A phenylalanine near the end of the target's chain is the landmark of this site, with the starting binder's first helix lying against its ring. The target is a tetratricopeptide repeat protein from Mucilaginibacter, possibly a single domain of it, and the binder is a helical miniprotein of 65 residues.

Target sequence: MSRFNFMQDEMIINQFAEATTLALDKFYIDAAKQFEEISQSYPEHELADDAMFNAGMCYFHLNSFEHAIAVFEEVIEKYPDAQIHEFEGGNSYGKTAAKCHYAILNSYLGLSKFEDAEAQLAKLNLYPDAYELSPLGEKFSYEELGNKALQSFKKFEI

Starting binder: MDFFFFFIVLFNKILQQIEEESDEDSSEDEILEKVVKKLKEALKDDPEDLVDYLIQYLILQFLER

Folding the sequences together gives this model.
């Protein structure tokens, strides 16, 4: 039993890594399928919420914003208390739901639905301790990132 | 990957606007230069070194594909 769980865990980790490589190489459809297989087949695995989120990001990169929103909403529904999995070198911290609401905000901006995007700020206010590190090491809460996105689009479209 | 998706949406919207305003004879380099200029204007209230890093990242992504 533990040998099968250990082997299955390594298989899932390897599949996650392969899907990540596909996404980095911009094969977003193939990457999304691999991430969805992980979340659908192994919904209790520690990587399942990250896999489902990454599938949503693949659809985001394909400009399939309505599909991306549906996937991010599913992450929030299925994993409401999940913490972002911290790898050394990871840039996101706090509740996965916060990252999802930020991703939904940006997806609505992609659809030019400013009012729907703006409504996500109320959700981000619920997660003041969730944040990302910039590439330069600066800390930005998801609420700060959401406000920046909204302000920038408002200036651009005026 | 996660922290860039706001800039990806903004970049693509600006790119669409510049392409619509541009001559059909405009080069990709000319269009990209205008996109970068407008992106810097949109992000003028953000730290300059962070904005420069993100712009370099977006340029590399655009040129790779």

All structures and binding effects described here are computed, and none has been measured. Each variant makes one change to the template, meaning the best design so far.

## Variant 1: D46Q

Binder Asp46, in a loop, forms a salt bridge with the target's Lys148. What happens with a neutral glutamine?

Result: The variant is level with the template by the score and is not kept. Gln46 hydrogen bonds to the same lysine, so a neutral polar partner seems to serve about as well.

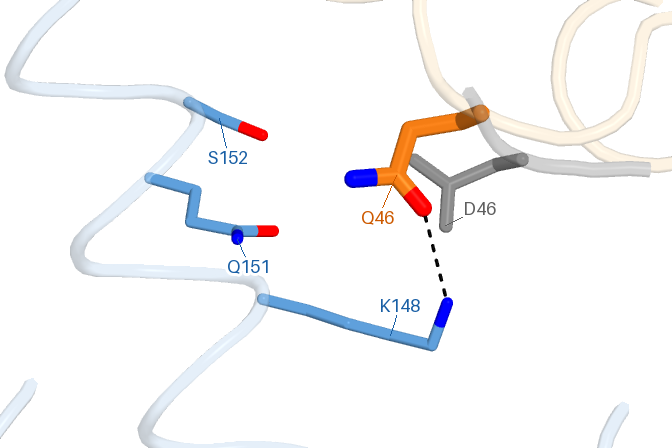
D46Q near the target's Lys148, Gln151 and Ser152, with the old side chain gray, the new one orange and target residues blue. In every panel, a dashed line is a polar contact in that particular model; the text counts only contacts that most of the models share.

## Variant 2: F6Q

Phe6, in the binder's first helix, rests against the target's Lys148, Ala149 and Ser152. How does glutamine compare?

Result: It comes out ahead in the prediction, and F6Q enters the template. Gln6 still touches Lys148 and Ala149, and hydrogen bonds to the target's Tyr102 and the backbone of Leu145 and Ala149. Its own backbone bonds to the target's Asn106, while binder Lys38 gains contact with target Phe156. The amide probably satisfies polar groups that a phenyl ring cannot.

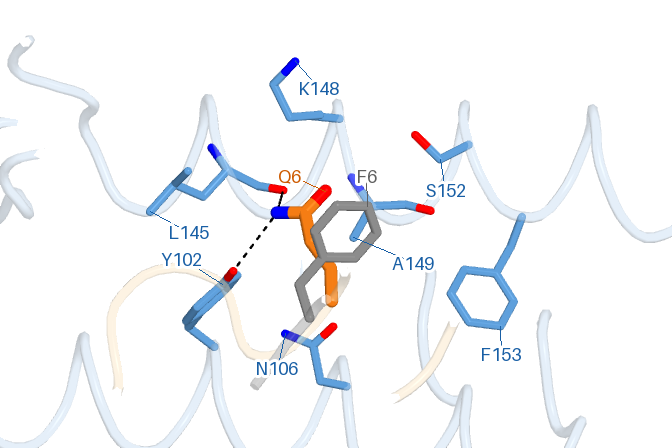
F6Q among the target's Tyr102, Asn106, Leu145, Lys148 and Ala149.

## Variant 3: A42I

Ala42, in the binder's second helix, only grazes the target's Ser152 and Lys155. What does isoleucine do here?

Result: The variant is far superior by the score, and A42I is carried forward. Ile42 settles against both residues and reaches the target's Phe156, probably filling space that alanine left empty. Binder Phe7 also gains contact with target Lys148. The improvement comes even though binder Asp2 loses its salt bridge to target Lys99.

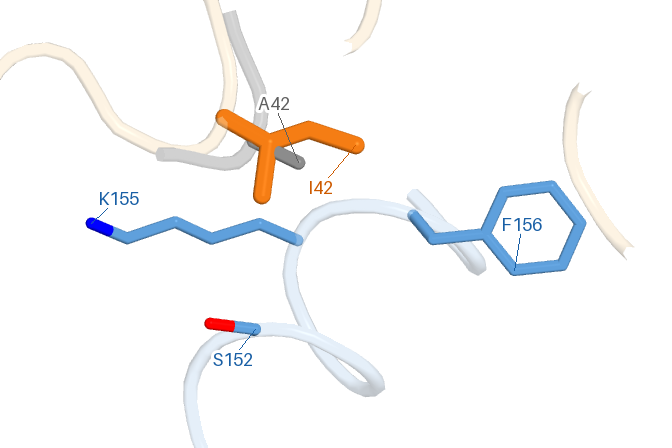
A42I beside the target's Ser152, Lys155 and Phe156.

## Variant 4: L10T

Leu10, in the binder's first helix, lies against the target's Ser152 and Phe156. What follows from a change to threonine?

Result: The variant falls far behind in the prediction, so leucine stays. Thr10 makes only glancing contact with the target's Ser152, Phe153 and Phe156, and backbone hydrogen bonds from binder Phe3 and Gln6 are lost. A short, partly polar side chain seems unable to cover this aromatic patch.

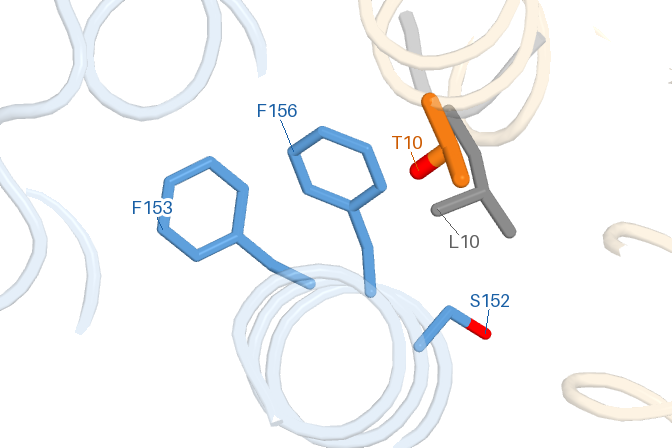
L10T facing the target's Ser152, Phe153 and Phe156.

## Variant 5: Q6K

Binder Gln6 has hydrogen bonds to the target's Tyr102, Asn106, Leu145 and Ala149. How does lysine fare in its place?

Result: It is far inferior by the score, and glutamine remains. The complex cannot be modelled with confidence, so no new contacts can be described. Lysine may fail because it cannot accept hydrogen bonds as an amide does, and because it brings positive charge near the target's Lys148.

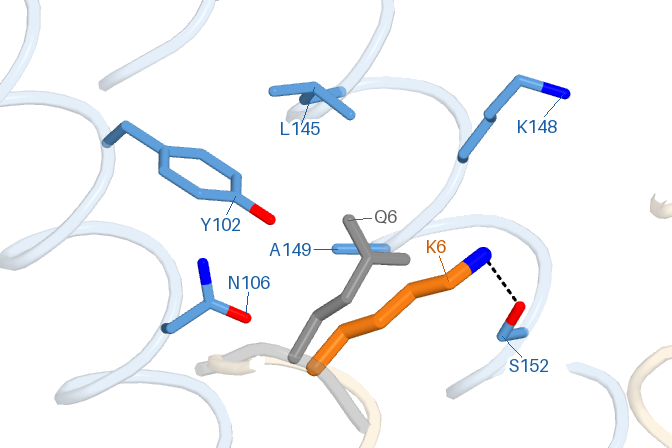
Q6K with the target's Tyr102, Asn106, Leu145, Lys148 and Ala149.

## Variant 6: D2A

Asp2, at the start of the binder's first helix, touches the target's Phe53, Tyr102 and Glu132, whose negative charge it shares. What if it becomes alanine?

Result: The variant comes out ahead in the prediction, and D2A joins the template. Ala2 nestles against the target's Lys99 and Tyr102, and its backbone hydrogen bonds to Glu132. Binder Met1, Phe3 and Val9 also gain contacts. Relief of charge repulsion and a closer fit may both contribute.

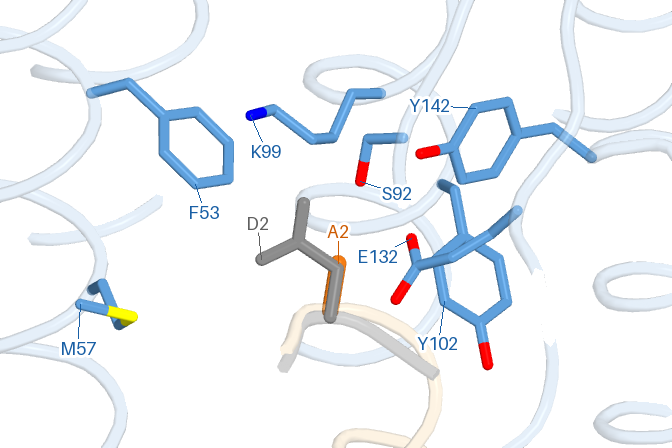
D2A among the target's Phe53, Lys99, Tyr102 and Glu132.

## Variant 7: A2R

Binder Ala2 sits against the target's Lys99 and Tyr102, with a backbone bond to Glu132. How does arginine suit this spot?

Result: Arginine is inferior by the score and is set aside. Only the backbone bond survives, and binder Val9 loses contact with target Gly110. The long, positive side chain may be hard to accommodate beside Lys99.

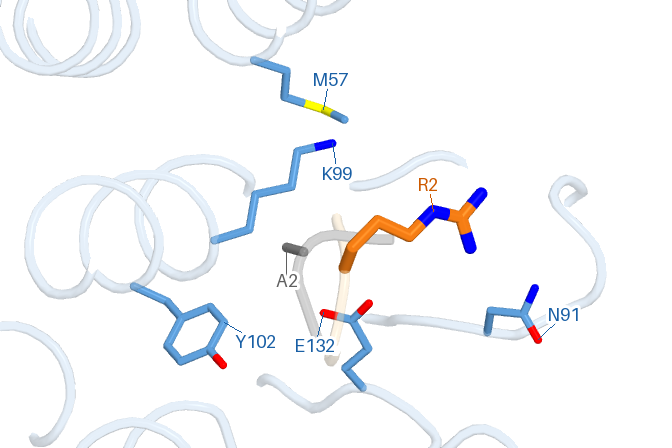
A2R near the target's Lys99, Tyr102 and Glu132.

## Variant 8: F5A

Phe5, in the binder's first helix, meets the target's Met57, Phe60, Ala103 and Asn106. What is the effect of trimming it to alanine?

Result: The prediction hardly moves, and the template keeps phenylalanine. Ala5 still touches Phe60 and Asn106, though binder Gln6 loses its backbone bond to the latter. The contacts do not explain why removing so large a ring costs so little.

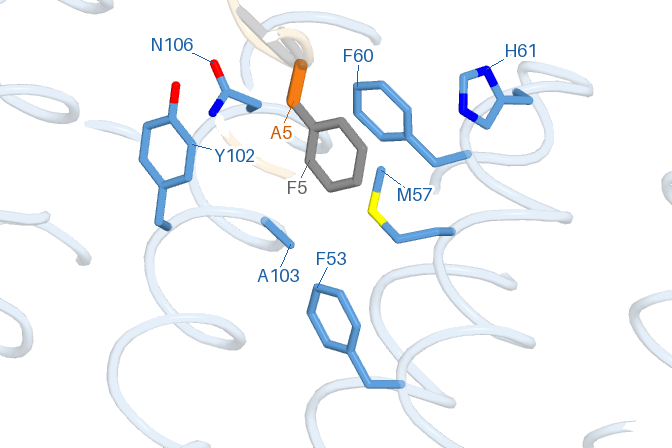
F5A opposite the target's Met57, Phe60, Ala103 and Asn106.

## Variant 9: F7D

Phe7, also in the binder's first helix, leans on the target's Lys148. How does aspartate compare?

Result: It comes out behind in the prediction and is dropped. Despite its opposite charge, Asp7 finds no lasting contact with the lysine or any other target residue. Binder Ala2 and Gln6 also lose interactions with target Tyr102. The ring probably offers the lysine's hydrocarbon stem a surface that aspartate lacks.

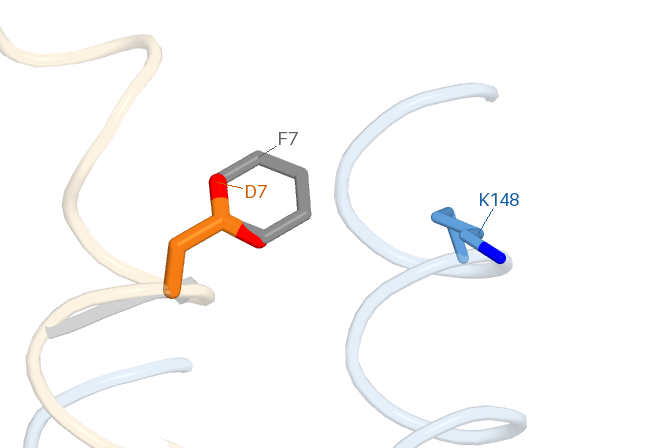
F7D and the target's Lys148.

## Variant 10: A2V

The methyl group of binder Ala2 touches the target's Lys99 and Tyr102. What happens when it grows into valine?

Result: The two are about equal by the score, so alanine stays. Val2 preserves those contacts and the backbone bond to target Glu132, and extends to the target's Phe53 and Met57. There appears to be room for a small branched side chain, though no predicted benefit.

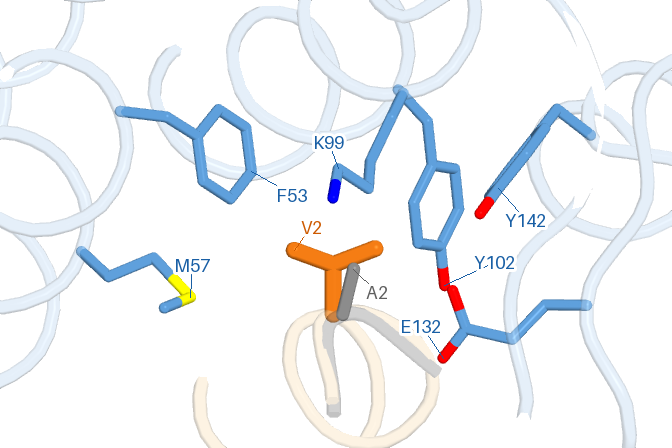
A2V among the target's Phe53, Met57, Lys99, Tyr102 and Glu132.

## Variant 11: A2Y

Binder Ala2 combines contact at the target's Lys99 and Tyr102 with a backbone bond to Glu132. How does tyrosine fit here?

Result: The variant is inferior by the score and is not adopted. Tyr2 spreads over the target's Phe53, Met57, Ser92, Lys99 and Glu132, but gives up Tyr102 and the backbone bond. Binder Val9 also parts from target Gly110, suggesting that the bulky ring shifts the helix.

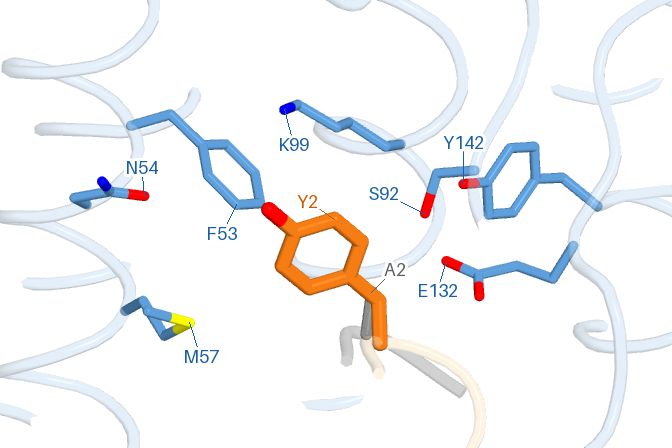
A2Y with the target's Phe53, Met57, Ser92, Lys99 and Glu132.

## Variant 12: K13A

Lys13, in the binder's first helix, hydrogen bonds to the target's Ser112 and the backbone of Gly110, and lies along Phe153 and Phe156. What does alanine do in its place?

Result: It ties, more or less, in the prediction, and lysine is retained. Ala13 touches only Phe156. The lost bonds may be worth little because water can satisfy the same groups.

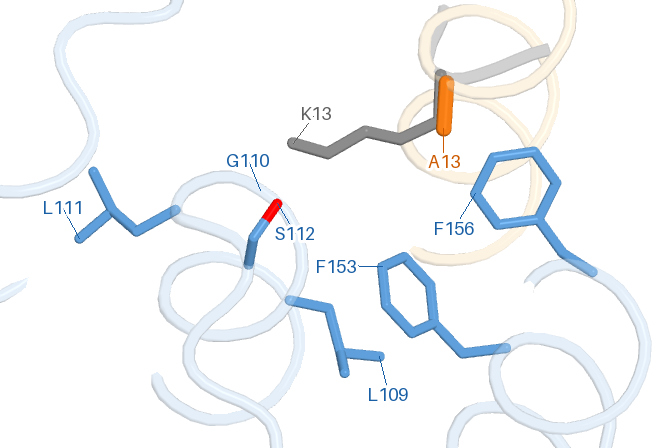
K13A beside the target's Gly110, Ser112, Phe153 and Phe156.

## Variant 13: F7I

The ring of binder Phe7 rests on the target's Lys148. What if another hydrophobic residue, isoleucine, takes over?

Result: The variant is far inferior by the score, so phenylalanine remains. Ile7 has no stable contact with the target, and binder Met1 and Ala2 lose some of theirs. Together with F7D, this suggests that the ring's reach or flat face matters. The contacts leave unclear why isoleucine costs more than aspartate.

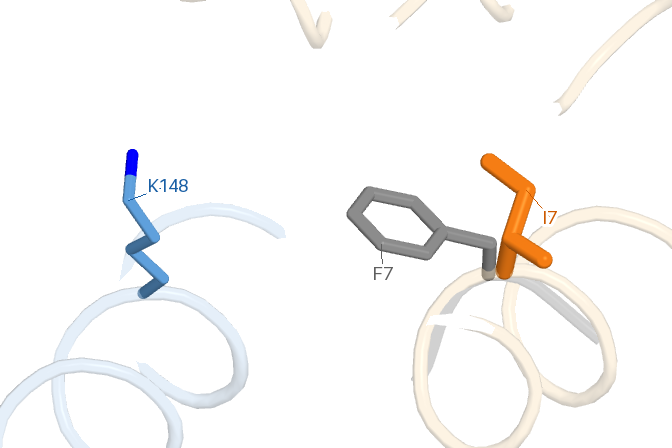
F7I and the target's Lys148.

## Variant 14: A2K

Binder Ala2 lies against the target's Lys99 and Tyr102 and bonds through its backbone to Glu132. How does lysine behave between these opposite charges?

Result: It comes out behind in the prediction, and the template is unchanged. Lys2 forms a salt bridge with Glu132 and a hydrogen bond to target Ser92, but sits close to the positive Lys99. Either charge appears to meet a repelling neighbor here, and all the substitutions at this position fit a preference for small, neutral residues.

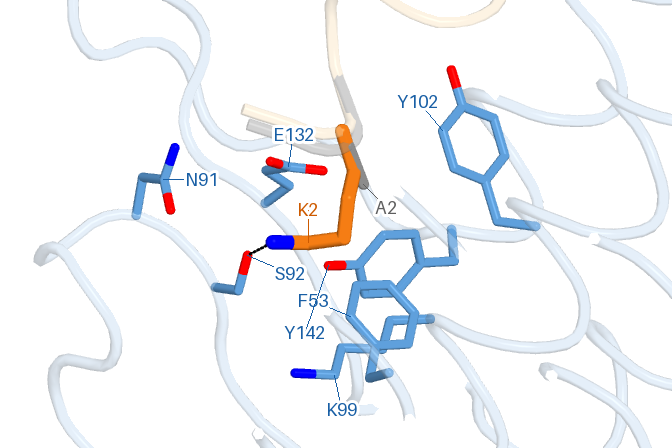
A2K among the target's Ser92, Lys99, Tyr102 and Glu132.

## Variant 15: F4L

Phe4, in the binder's first helix, covers the target's Pro135. What follows from a change to leucine?

Result: The score is essentially unchanged, and F4L is not kept. Leu4 only brushes the proline, which suggests that this contact contributes little.

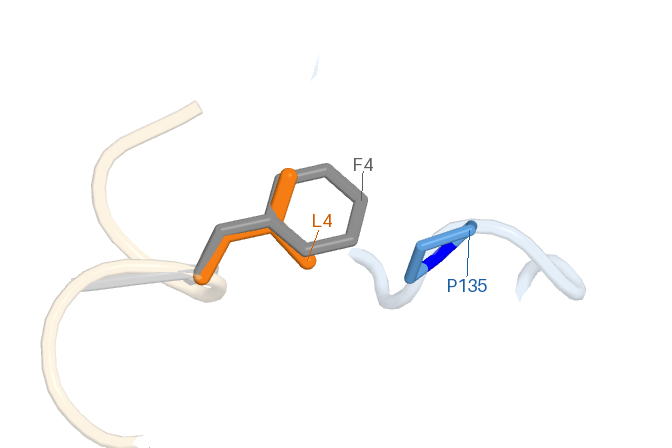
F4L next to the target's Pro135.

## Variant 16: E64D

Glu64, at the end of the binder's third helix, touches the target's Lys26. How does the shorter aspartate compare?

Result: The variant draws level in the prediction, and glutamate stays. Asp64 keeps the contact and adds a salt bridge to Lys26. An ion pair at the edge of an interface is probably too exposed to water to add much.

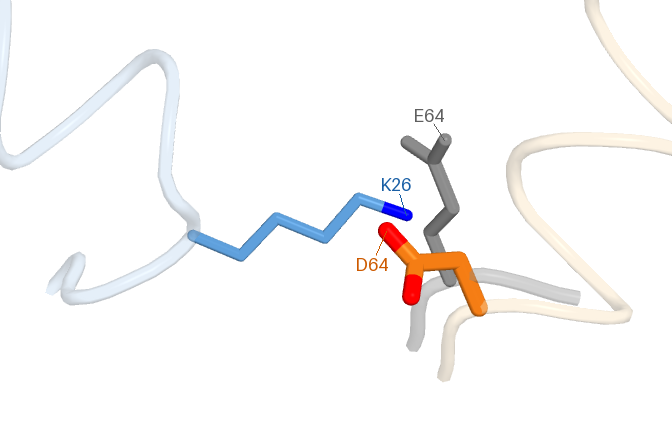
E64D next to the target's Lys26.

## Variant 17: L43E

Leu43, in the binder's second helix, makes only faint contact with the target's Lys148 and Ser152. What does glutamate do there?

Result: It lands far behind in the prediction, so leucine is retained. Glu43 and binder Gln6 both form hydrogen bonds to Ser152, but Gln6 loses those to the target's Tyr102 and Leu145. Leucine may support the binder's own core and help position Gln6, a role that a charged residue would fill poorly.

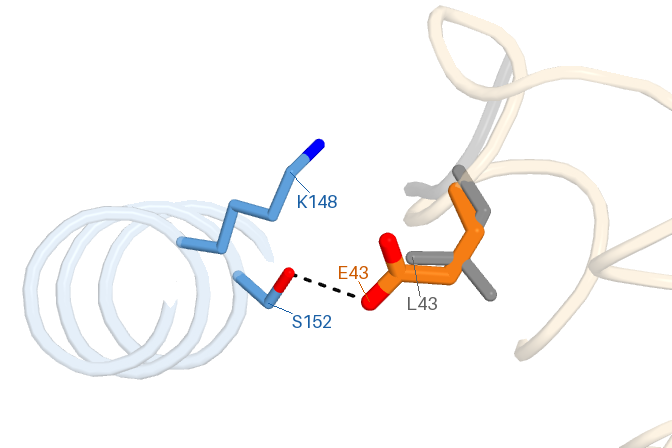
L43E near the target's Lys148 and Ser152.

## Variant 18: M1S

Met1, at the binder's tip, lies across the target's Asn91, Ser134 and Pro135. What happens with serine?

Result: The variant is on a par with the template by the score and is not carried forward. Ser1 hydrogen bonds to target Glu132, while binder Ala2 loses its backbone bond to that residue. The gains and losses seem to cancel.

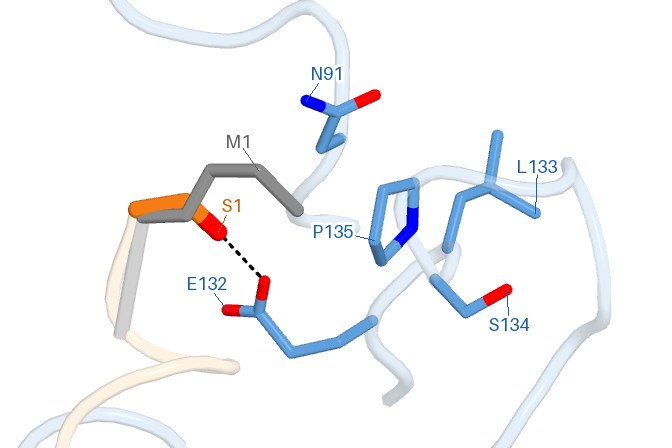
M1S with the target's Asn91, Glu132, Ser134 and Pro135.

## What this target wants

The best design carries F6Q, A42I and D2A. It is far superior to the start by the score, and its interface is predicted with confidence.

Final binder: MAFFFQFIVLFNKILQQIEEESDEDSSEDEILEKVVKKLKEILKDDPEDLVDYLIQYLILQFLER

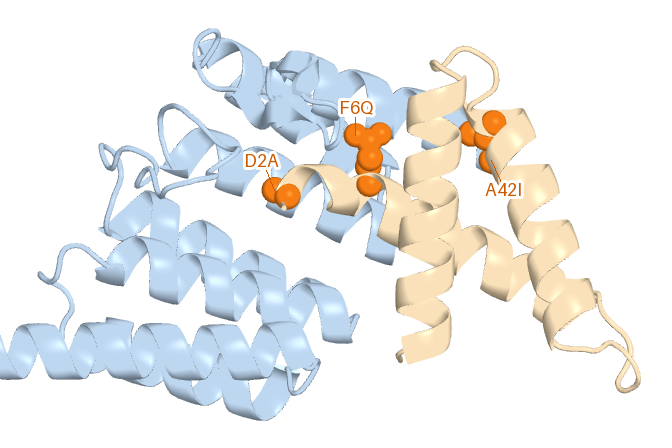
The whole final complex, with the target pale blue, the binder pale orange and the side chains that differ from the start as orange spheres.

The predictions favor an interface carried by the binder's first helix, with help from the second. They favor substantial hydrophobic side chains at binder positions 10 and 42, here leucine and isoleucine, against the target's Ser152 and Phe156. Position 6 does best with glutamine, which bonds to the target's Tyr102 and nearby backbone. Position 7 prefers phenylalanine against target Lys148, and position 2 a small neutral residue, alanine or valine, beside target Lys99 and Tyr102. Leucine is favored at position 43 despite its slight contact with the target.

Binder positions 1, 4, 5, 13, 46 and 64 each tolerate the one substitution tried. The predictions argue against charge or bulk at position 2, lysine at 6, aspartate or isoleucine at 7, threonine at 10 and glutamate at 43. A new salt bridge alone brings no predicted gain in these variants, whereas a side chain matched to the size and polarity of its site can.